Edits to a minibinder against a bacterial N-acetyltransferase

The starting design was an 87-residue, four-helix minibinder that lay against a mostly helical face of a bacterial N-acetyltransferase.

Target: MWLIEPLQRAHHRDDFDCGTPELNEFLKKYARQNAKLEISRTYVAVNPGQLEVLGYYTLRAGEISCRDLPKDESKKLPRYPVPIVHLARLAVHRGESGKGLGEFLLVDGLGRSLRASKEVGAFAMEVIAKNDSAKRFYEKYGFRELADDKRHLYLSMKKLKKLFHQS

Starting design: MLSKEEKGEILFELMIDFFKFSVYDGGKSPGYIKGFLSALENNDKKKAIKVLKKVAKEMIKYREKFKNNEQFLEKEKEYLELLKEIE

A model of the two together, with the target as the first chain:
């Protein structure tokens, strides 16, 4: 099974190519720097006992305007900014394409975001899909459009408590 | 002792963790997550439990493949126990 771990200096990144130059460059040049600055956290997938990065995702704290939520959700919320976990980046090396690693990374990121939201509070995970293919990928996992942009998607974490709250 | 709300949250986390095993094995799509979230949108506890039960059946199908995986066995056991408690 793939191992997901925080990006470290020892990881091999030089040959990483997901087909998107900006995502390749971020992993190679900025991901560790941003983690040192406490701006974001990058997690990488490797095979057990290996250091070659097969894929990665990046999380950071963020917020959205309550006005950007669908009206059926926004009318229930205060008018101040809504805290979220932003899935800033998700990339899979071209040689690993079609093996389910993108889904594995997303599910790992969702689980990590749920655990983090218990400590500091977060209404949702947010993602910005770079194209229609990426959008369809996230929609399979229940992400919904934000009202401001069709490529801005979110997955709410809050509603779990209401459904099982019966005394 | 855990509240029903806390049990539901743990069950969702365990369902998310199970998807990692399913995805790694080339298994089922994330339709269970979408179905569960739809039940939450509609405040439909019966549908949410029905989805959780479908996930339990899928976990049982994977027992033989992951019989030597301690993390899988622990997560399956906790999931089935918690599911009984909120039914």
């Amino acid at each position: 099974m793939w191992l997901i771990e925080p990006l470290q200096r020892a990881h091999h990144r030089d040959d990483f190519d997901c087909g998107t130059p900006e995502l390749n460059e971020f992993l190679k040049k900025y991901a560790r720097q941003n983690a040192k600055l406490e701006i974001s956290r990058t997690y990488v997938a490797v095979n057990p006992g290996q250091l070659e990065v097969l894929g990665y995702y990046t999380l950071r704290a963020g917020e959205i305007s309550c006005r950007d939520l669908p009206k059926d959700e926004s009318k229930k919320l205060p008018r101040y900014p809504v805290p979220i976990v932003h899935l800033a980046r998700l990339a899979v090396h071209r040689g690993e394409s079609g093996k389910g690693l993108g889904e594995f990374l997303l599910v790992d990121g969702l689980g990590r975001s749920l655990r983090a939201s218990k400590e500091v509070g977060a209404f949702a995970m947010e993602v910005i899909a770079k194209n229609d293919s990426a959008k369809r990928f996230y929609e399979k996992y229940g992400f919904r459009e934000l009202a401001d942009d069709k490529r801005h998607l979110y997955l709410s974490m809050k509603k779990l408590k209401k459904l099982f709250h019966q005394s | 002792m855990l509240s029903k709300e806390e049990k539901g949250e743990i069950l969702f986390e365990l369902m998310i963790d199970f998807f990692k095993f399913s995805v790694y094995d080339g298994g089922k799509s994330p339709g269970y997550i979408k179905g569960f979230l739809s039940a939450l949108e509609n405040n439909d506890k019966k549908k949410a439990i029905k989805v959780l039960k479908k996930v339990a059946k899928e976990m049982i199908k994977y027992r033989e493949k992951f019989k030597n995986n301690e993390q899988f066995l622990e997560k399956e056991k906790e999931y089935l126990e918690l599911l009984k408690e909120i039914e």

The binder's first helix ran from the target's K161 past L114, L110, V107 and F104 to M1 and W2, forming salt bridges with K118 and D108. Its second helix covered the target's L155, L160, L163 and F164. All structures and changes in binding described here came from computation, not from experiment.

The first variant carried L37I, in the second helix, where the leucine touched the target's L155. It ranked higher than the start and became the running best. The isoleucine kept that contact, while the binder's D17 gained a salt bridge with the target's R115 and F19 lost contact with its V107. The branched side chain may have fitted better beside L155, although the local contacts did not show why.

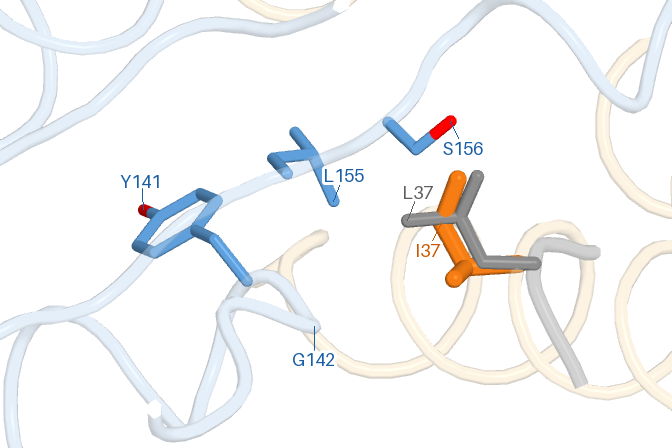
L37I near the target's Y141, G142, L155 and S156, with the old side chain gray, the new one orange and target residues blue. Throughout, dashed lines are the polar contacts of just the one model drawn; the text goes by what most predictions agree on, which may be fewer bonds.

K34L and E41T were made together in the second helix. K34 only grazed the target's E139 to G142, whereas E41 formed a salt bridge with its R144. Computed binding fell sharply, and no reliable pose emerged. Removing two charges along this polar edge may have been costly, but the effects could not be separated.

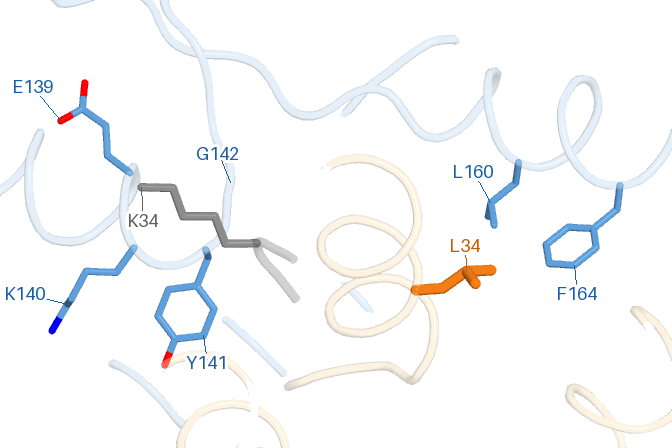
K34L, overlaid on the earlier pose, near the target's E139, K140, Y141 and G142.

Next, Y24E was paired with E41N. Y24, in the first helix, lay against the target's M1, W2 and F104, and E41 bridged to R144. The ranking was essentially unchanged, and neither edit was kept. E24 held only a backbone hydrogen bond to M1, and N41 hydrogen-bonded to the backbone of the target's G142. Neither the aromatic packing nor the salt bridge appeared indispensable, though new contacts from the binder's E5 and E9 may have compensated.

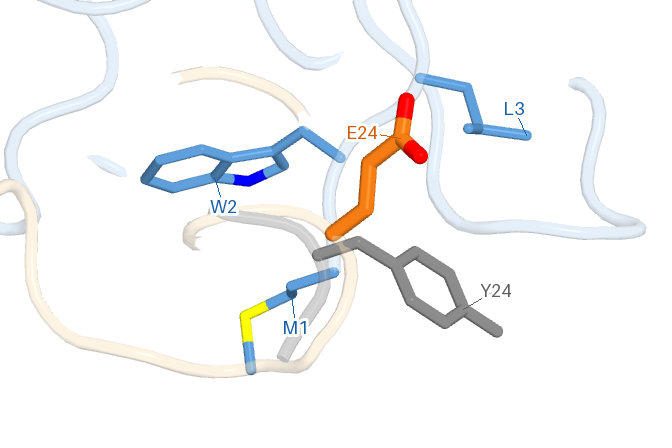
Y24E near the target's M1, W2 and L3, with the old binder overlaid on the new pose.

F12N replaced a first-helix phenylalanine that sat against the target's L114 and L160. This variant was predicted to bind far more weakly and had no dependable pose. The ring had spanned leucines from two target helices, and a small polar amide probably could not fill that hydrophobic space.

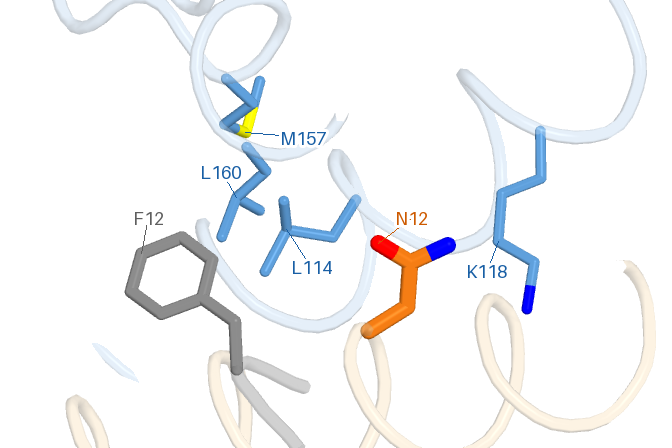
F12N, overlaid on the earlier pose, near the target's L114, K118, M157 and L160.

Another variant combined F12L with V23H. F12 touched the same two leucines, and V23, further along the helix, touched the target's E103 and F104. The pair ranked far lower and could not be placed with confidence. Leucine may have been too small to replace the ring, which would agree with F12N, but the bulkier, more polar histidine could also have been responsible.

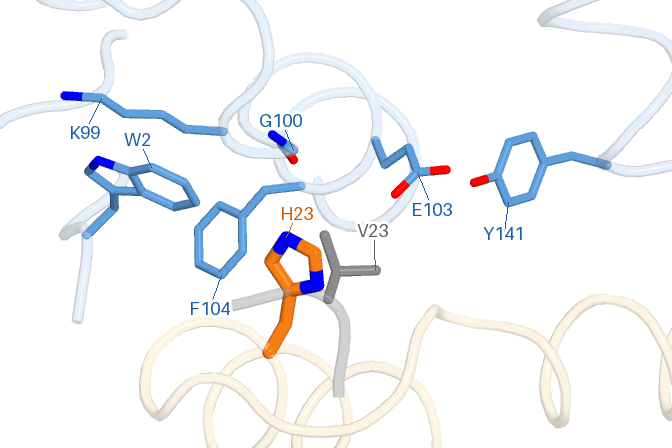
V23H near the target's W2, G100, E103 and F104.

I16L was tested with K57E. I16, in the first helix, contacted the target's V107 and L110, while K57, in the third, made no lasting contact. Computed binding went up, and both edits entered the running best. L16 kept the same partners and E57 stayed clear of the target. The binder's E9 gained a salt bridge with the target's K118, while D17 lost its bridge to R115. Leucine's shape and preference for helices may have helped, as might the more negative charge near a lysine-rich target, but neither edit was isolated.

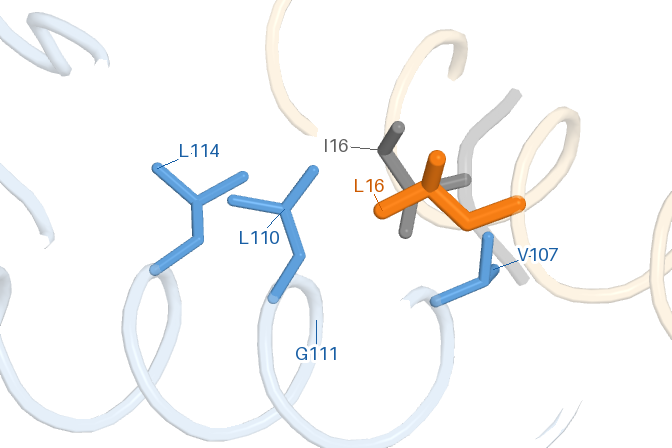
I16L near the target's V107, L110, G111 and L114.

K4N, F19H, Y24E and L40V were then introduced at once. On the target, K4 touched S167, F19 touched E103, V107 and Y141, Y24 touched M1 and W2, and L40 touched K159, L160 and L163. The combination was expected to reduce affinity and was dropped. N4 hydrogen-bonded to S167 and V40 kept the leucine's partners, but H19 lost Y141, E24 lost W2, and the bridge from E9 to K118 disappeared. Reduced aromatic packing may have contributed, though no single edit could be blamed.

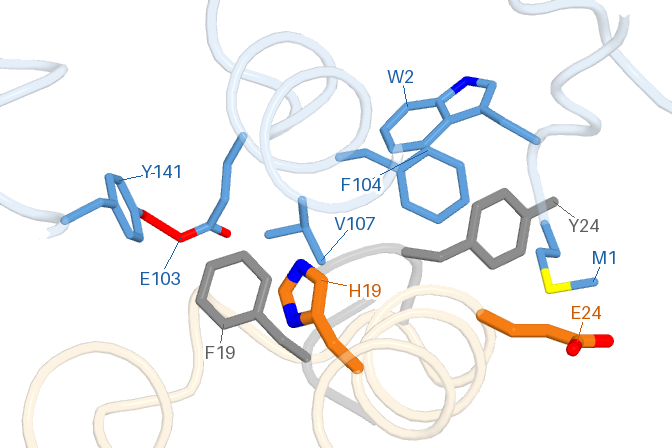
F19H and Y24E near the target's M1, W2, E103, V107 and Y141.

L40E changed only the second-helix leucine that rested on the target's K159, L160 and L163. The variant ranked far below the running best. The glutamate touched K159, K162 and L163 and hydrogen-bonded to the L163 backbone, but no longer reached L160. It formed no salt bridge with the nearby lysines, so the likely cost was a poorly compensated charge on a hydrophobic patch.

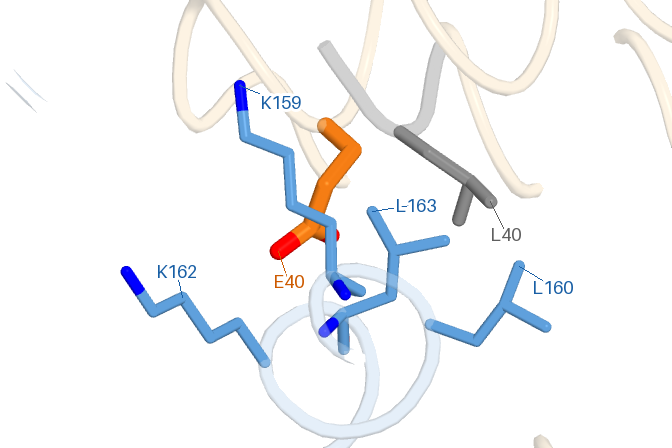
L40E near the target's K159, L160, K162 and L163.

K20R came with A48P. K20, in the first helix, lay on the target's F104 and formed a salt bridge with D108, while A48, in the third, barely reached L163 and F164. Predicted binding was much weaker. R20 preserved the bridge and P48 touched L163, but the binder's F19 lost the target's V107 and Y141. Proline, which breaks a helix's backbone hydrogen bonding, was the more plausible cause, although arginine was not tested alone.

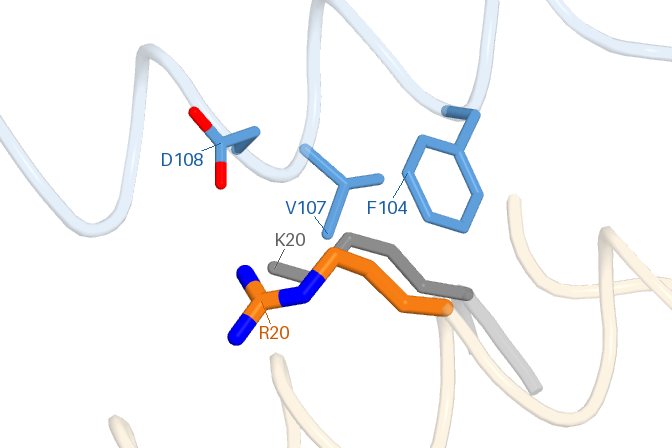
K20R near the target's F104, V107 and D108.

The next variant combined E5D, F18Y, F19H and F36Y. E5 touched the target's K161 and hydrogen-bonded to H165, and F18 had no stable contact. F19 lay on the target's E103, V107 and Y141, and F36 on L160 and F164. The set was expected to enhance affinity, and all four edits were carried forward. D5 hydrogen-bonded to the backbone of the target's L163, F164 and H165, and H19 to Y141. Y18 remained off the interface, and Y36 only brushed L163. The new hydrogen bonds may have outweighed the lost packing, but F19H had also appeared in a lower-ranked variant, without its bond to Y141, so its value was uncertain.

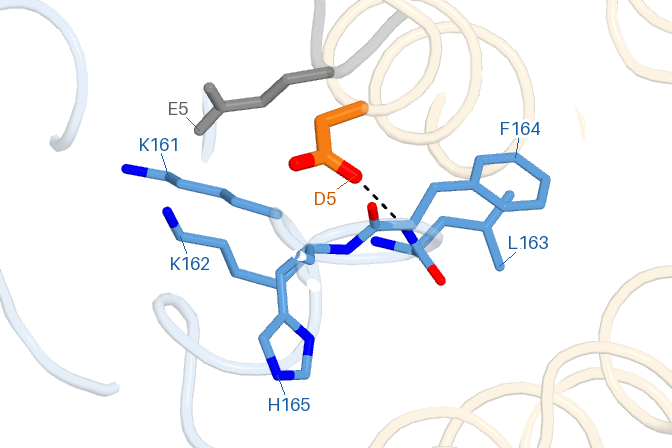
E5D near the target's K161, K162, L163, F164 and H165.

K4N was then paired with P30A. K4 now touched the target's F164, and P30, in the loop after the first helix, lay against K140 and Y141. Computed binding went down steeply, leaving no credible pose. Proline may have both stiffened the loop and supplied a surface for the tyrosine, but this pair alone could not assign the loss.

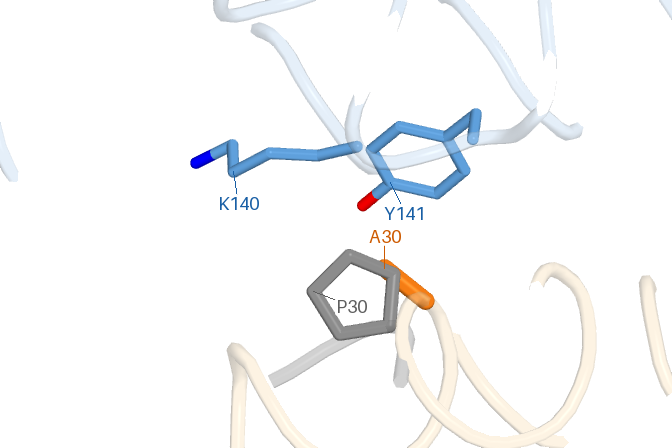
P30A, overlaid on the earlier pose, near the target's K140 and Y141.

A further variant joined K4N to L40V, where the lysine touched the target's F164 and the leucine its L160 and L163. It ranked about level with the running best and was not adopted. N4 still touched F164, and V40 contacted K159, L160 and L163. Unlike glutamate, valine kept the site hydrophobic, which probably explained its tolerance. The result also pointed toward P30A as the main liability in the preceding pair.

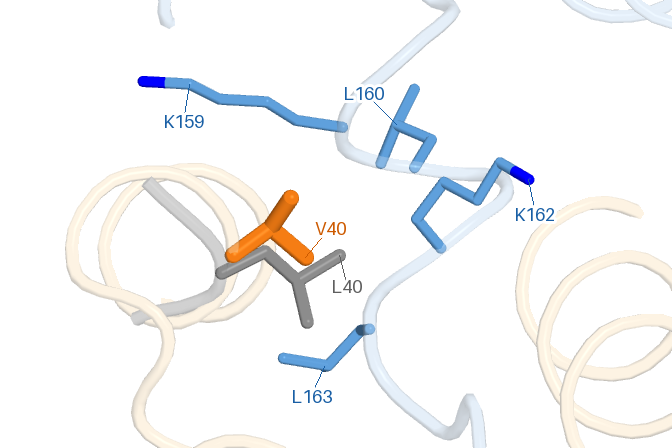
L40V near the target's K159, L160, K162 and L163.

K20G removed a side chain that lay across the target's F104 and V107 and bridged to D108. The edit was expected to reduce affinity greatly, and the model gave no trustworthy pose. Glycine offered neither the lysine's aliphatic stem nor its charge, and it may also have loosened the helix.

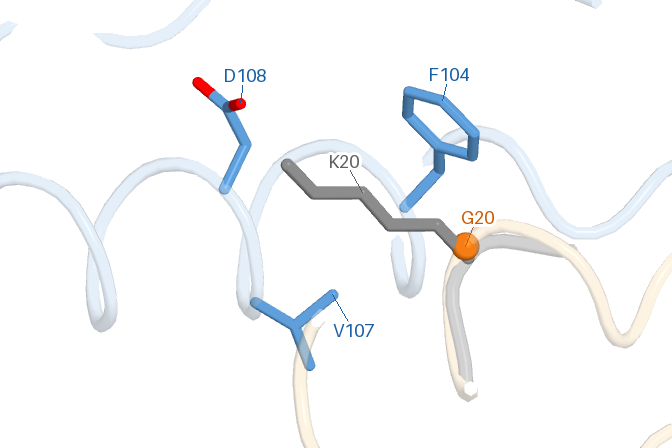
K20G, overlaid on the earlier pose, near the target's F104, V107 and D108.

E9V was combined with L40V. E9, in the first helix, touched the target's K161 and bridged to K118, while L40 rested on L160 and L163. This variant was predicted to bind more tightly and became the running best. V9 kept the K161 contact without the salt bridge, and V40 added K159. Because L40V had brought no gain alongside K4N, E9V was the likelier contributor, perhaps through nonpolar packing on the lysine's stem. The binder's E13 still paired with K118.

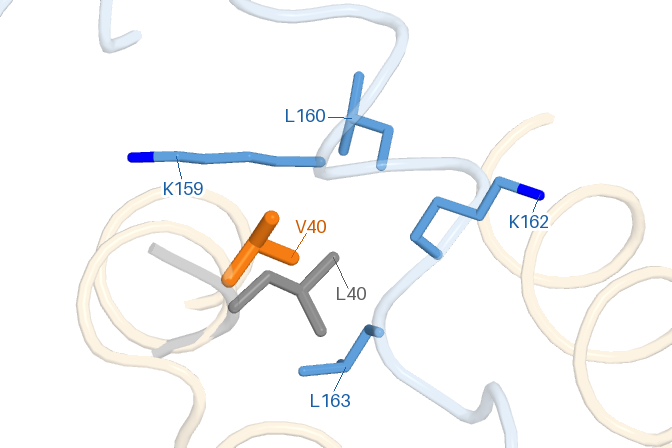
L40V, from the variant with E9V, near the target's K159, L160, K162 and L163.

P30A was also tested with E41N. P30 touched the target's K140 and Y141, and E41 formed salt bridges with its R144 and K159. The variant ranked lower and was set aside. A30 made only glancing contact with the target's E103 and Y141, and N41 replaced both bridges with a backbone hydrogen bond to K159. Both variants containing P30A had fared worse, whereas E41N had once been tolerated, suggesting that the proline mattered more.

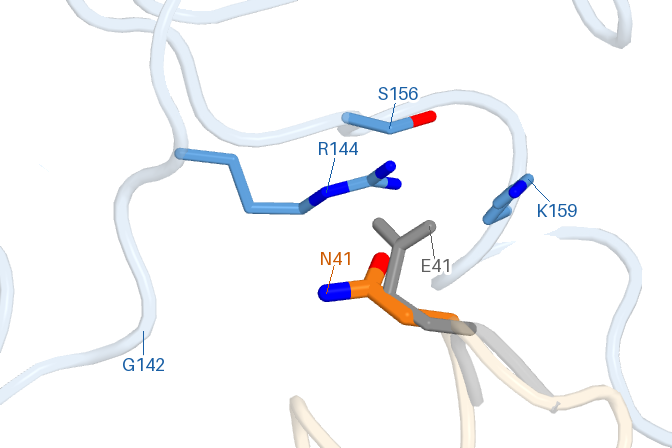
E41N near the target's G142, R144, S156 and K159.

The best design overall was the variant that added E9V and L40V. It also carried E5D, I16L, F18Y, F19H, F36Y, L37I and K57E, ranked far higher than the start, and had a confidently predicted interface.

Final design: MLSKDEKGVILFELMLDYHKFSVYDGGKSPGYIKGYISAVENNDKKKAIKVLKKVAEEMIKYREKFKNNEQFLEKEKEYLELLKEIE

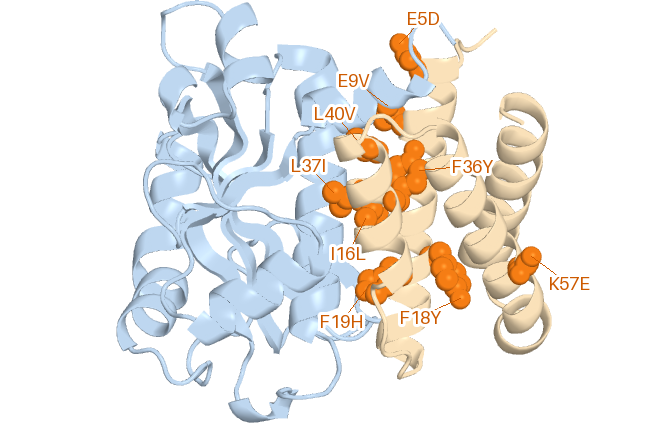
The final complex, with the target pale blue, the binder pale orange and side chains that differ from the start shown as orange spheres.

The predictions favored a hydrophobic center on the binder: phenylalanine at 12 against the target's L110, L114 and L160, leucine at 16 against V107 and L110, isoleucine at 37 against L155, and valine or leucine at 40 against L160 and L163. They also favored lysine at 20, crossing the target's F104 to reach D108, and probably proline at 30 against Y141. At the edges, aspartate at 5 and histidine at 19, hydrogen-bonded to the target's H165 and Y141, and valine at 9 beside K161 were favored only as parts of combinations. The binder's K4, Y24 and E41 appeared more replaceable. The clearest things to avoid were a small polar residue at 12, glycine at 20 and a negative charge at 40, with weaker evidence against alanine at 30 and proline within the third helix.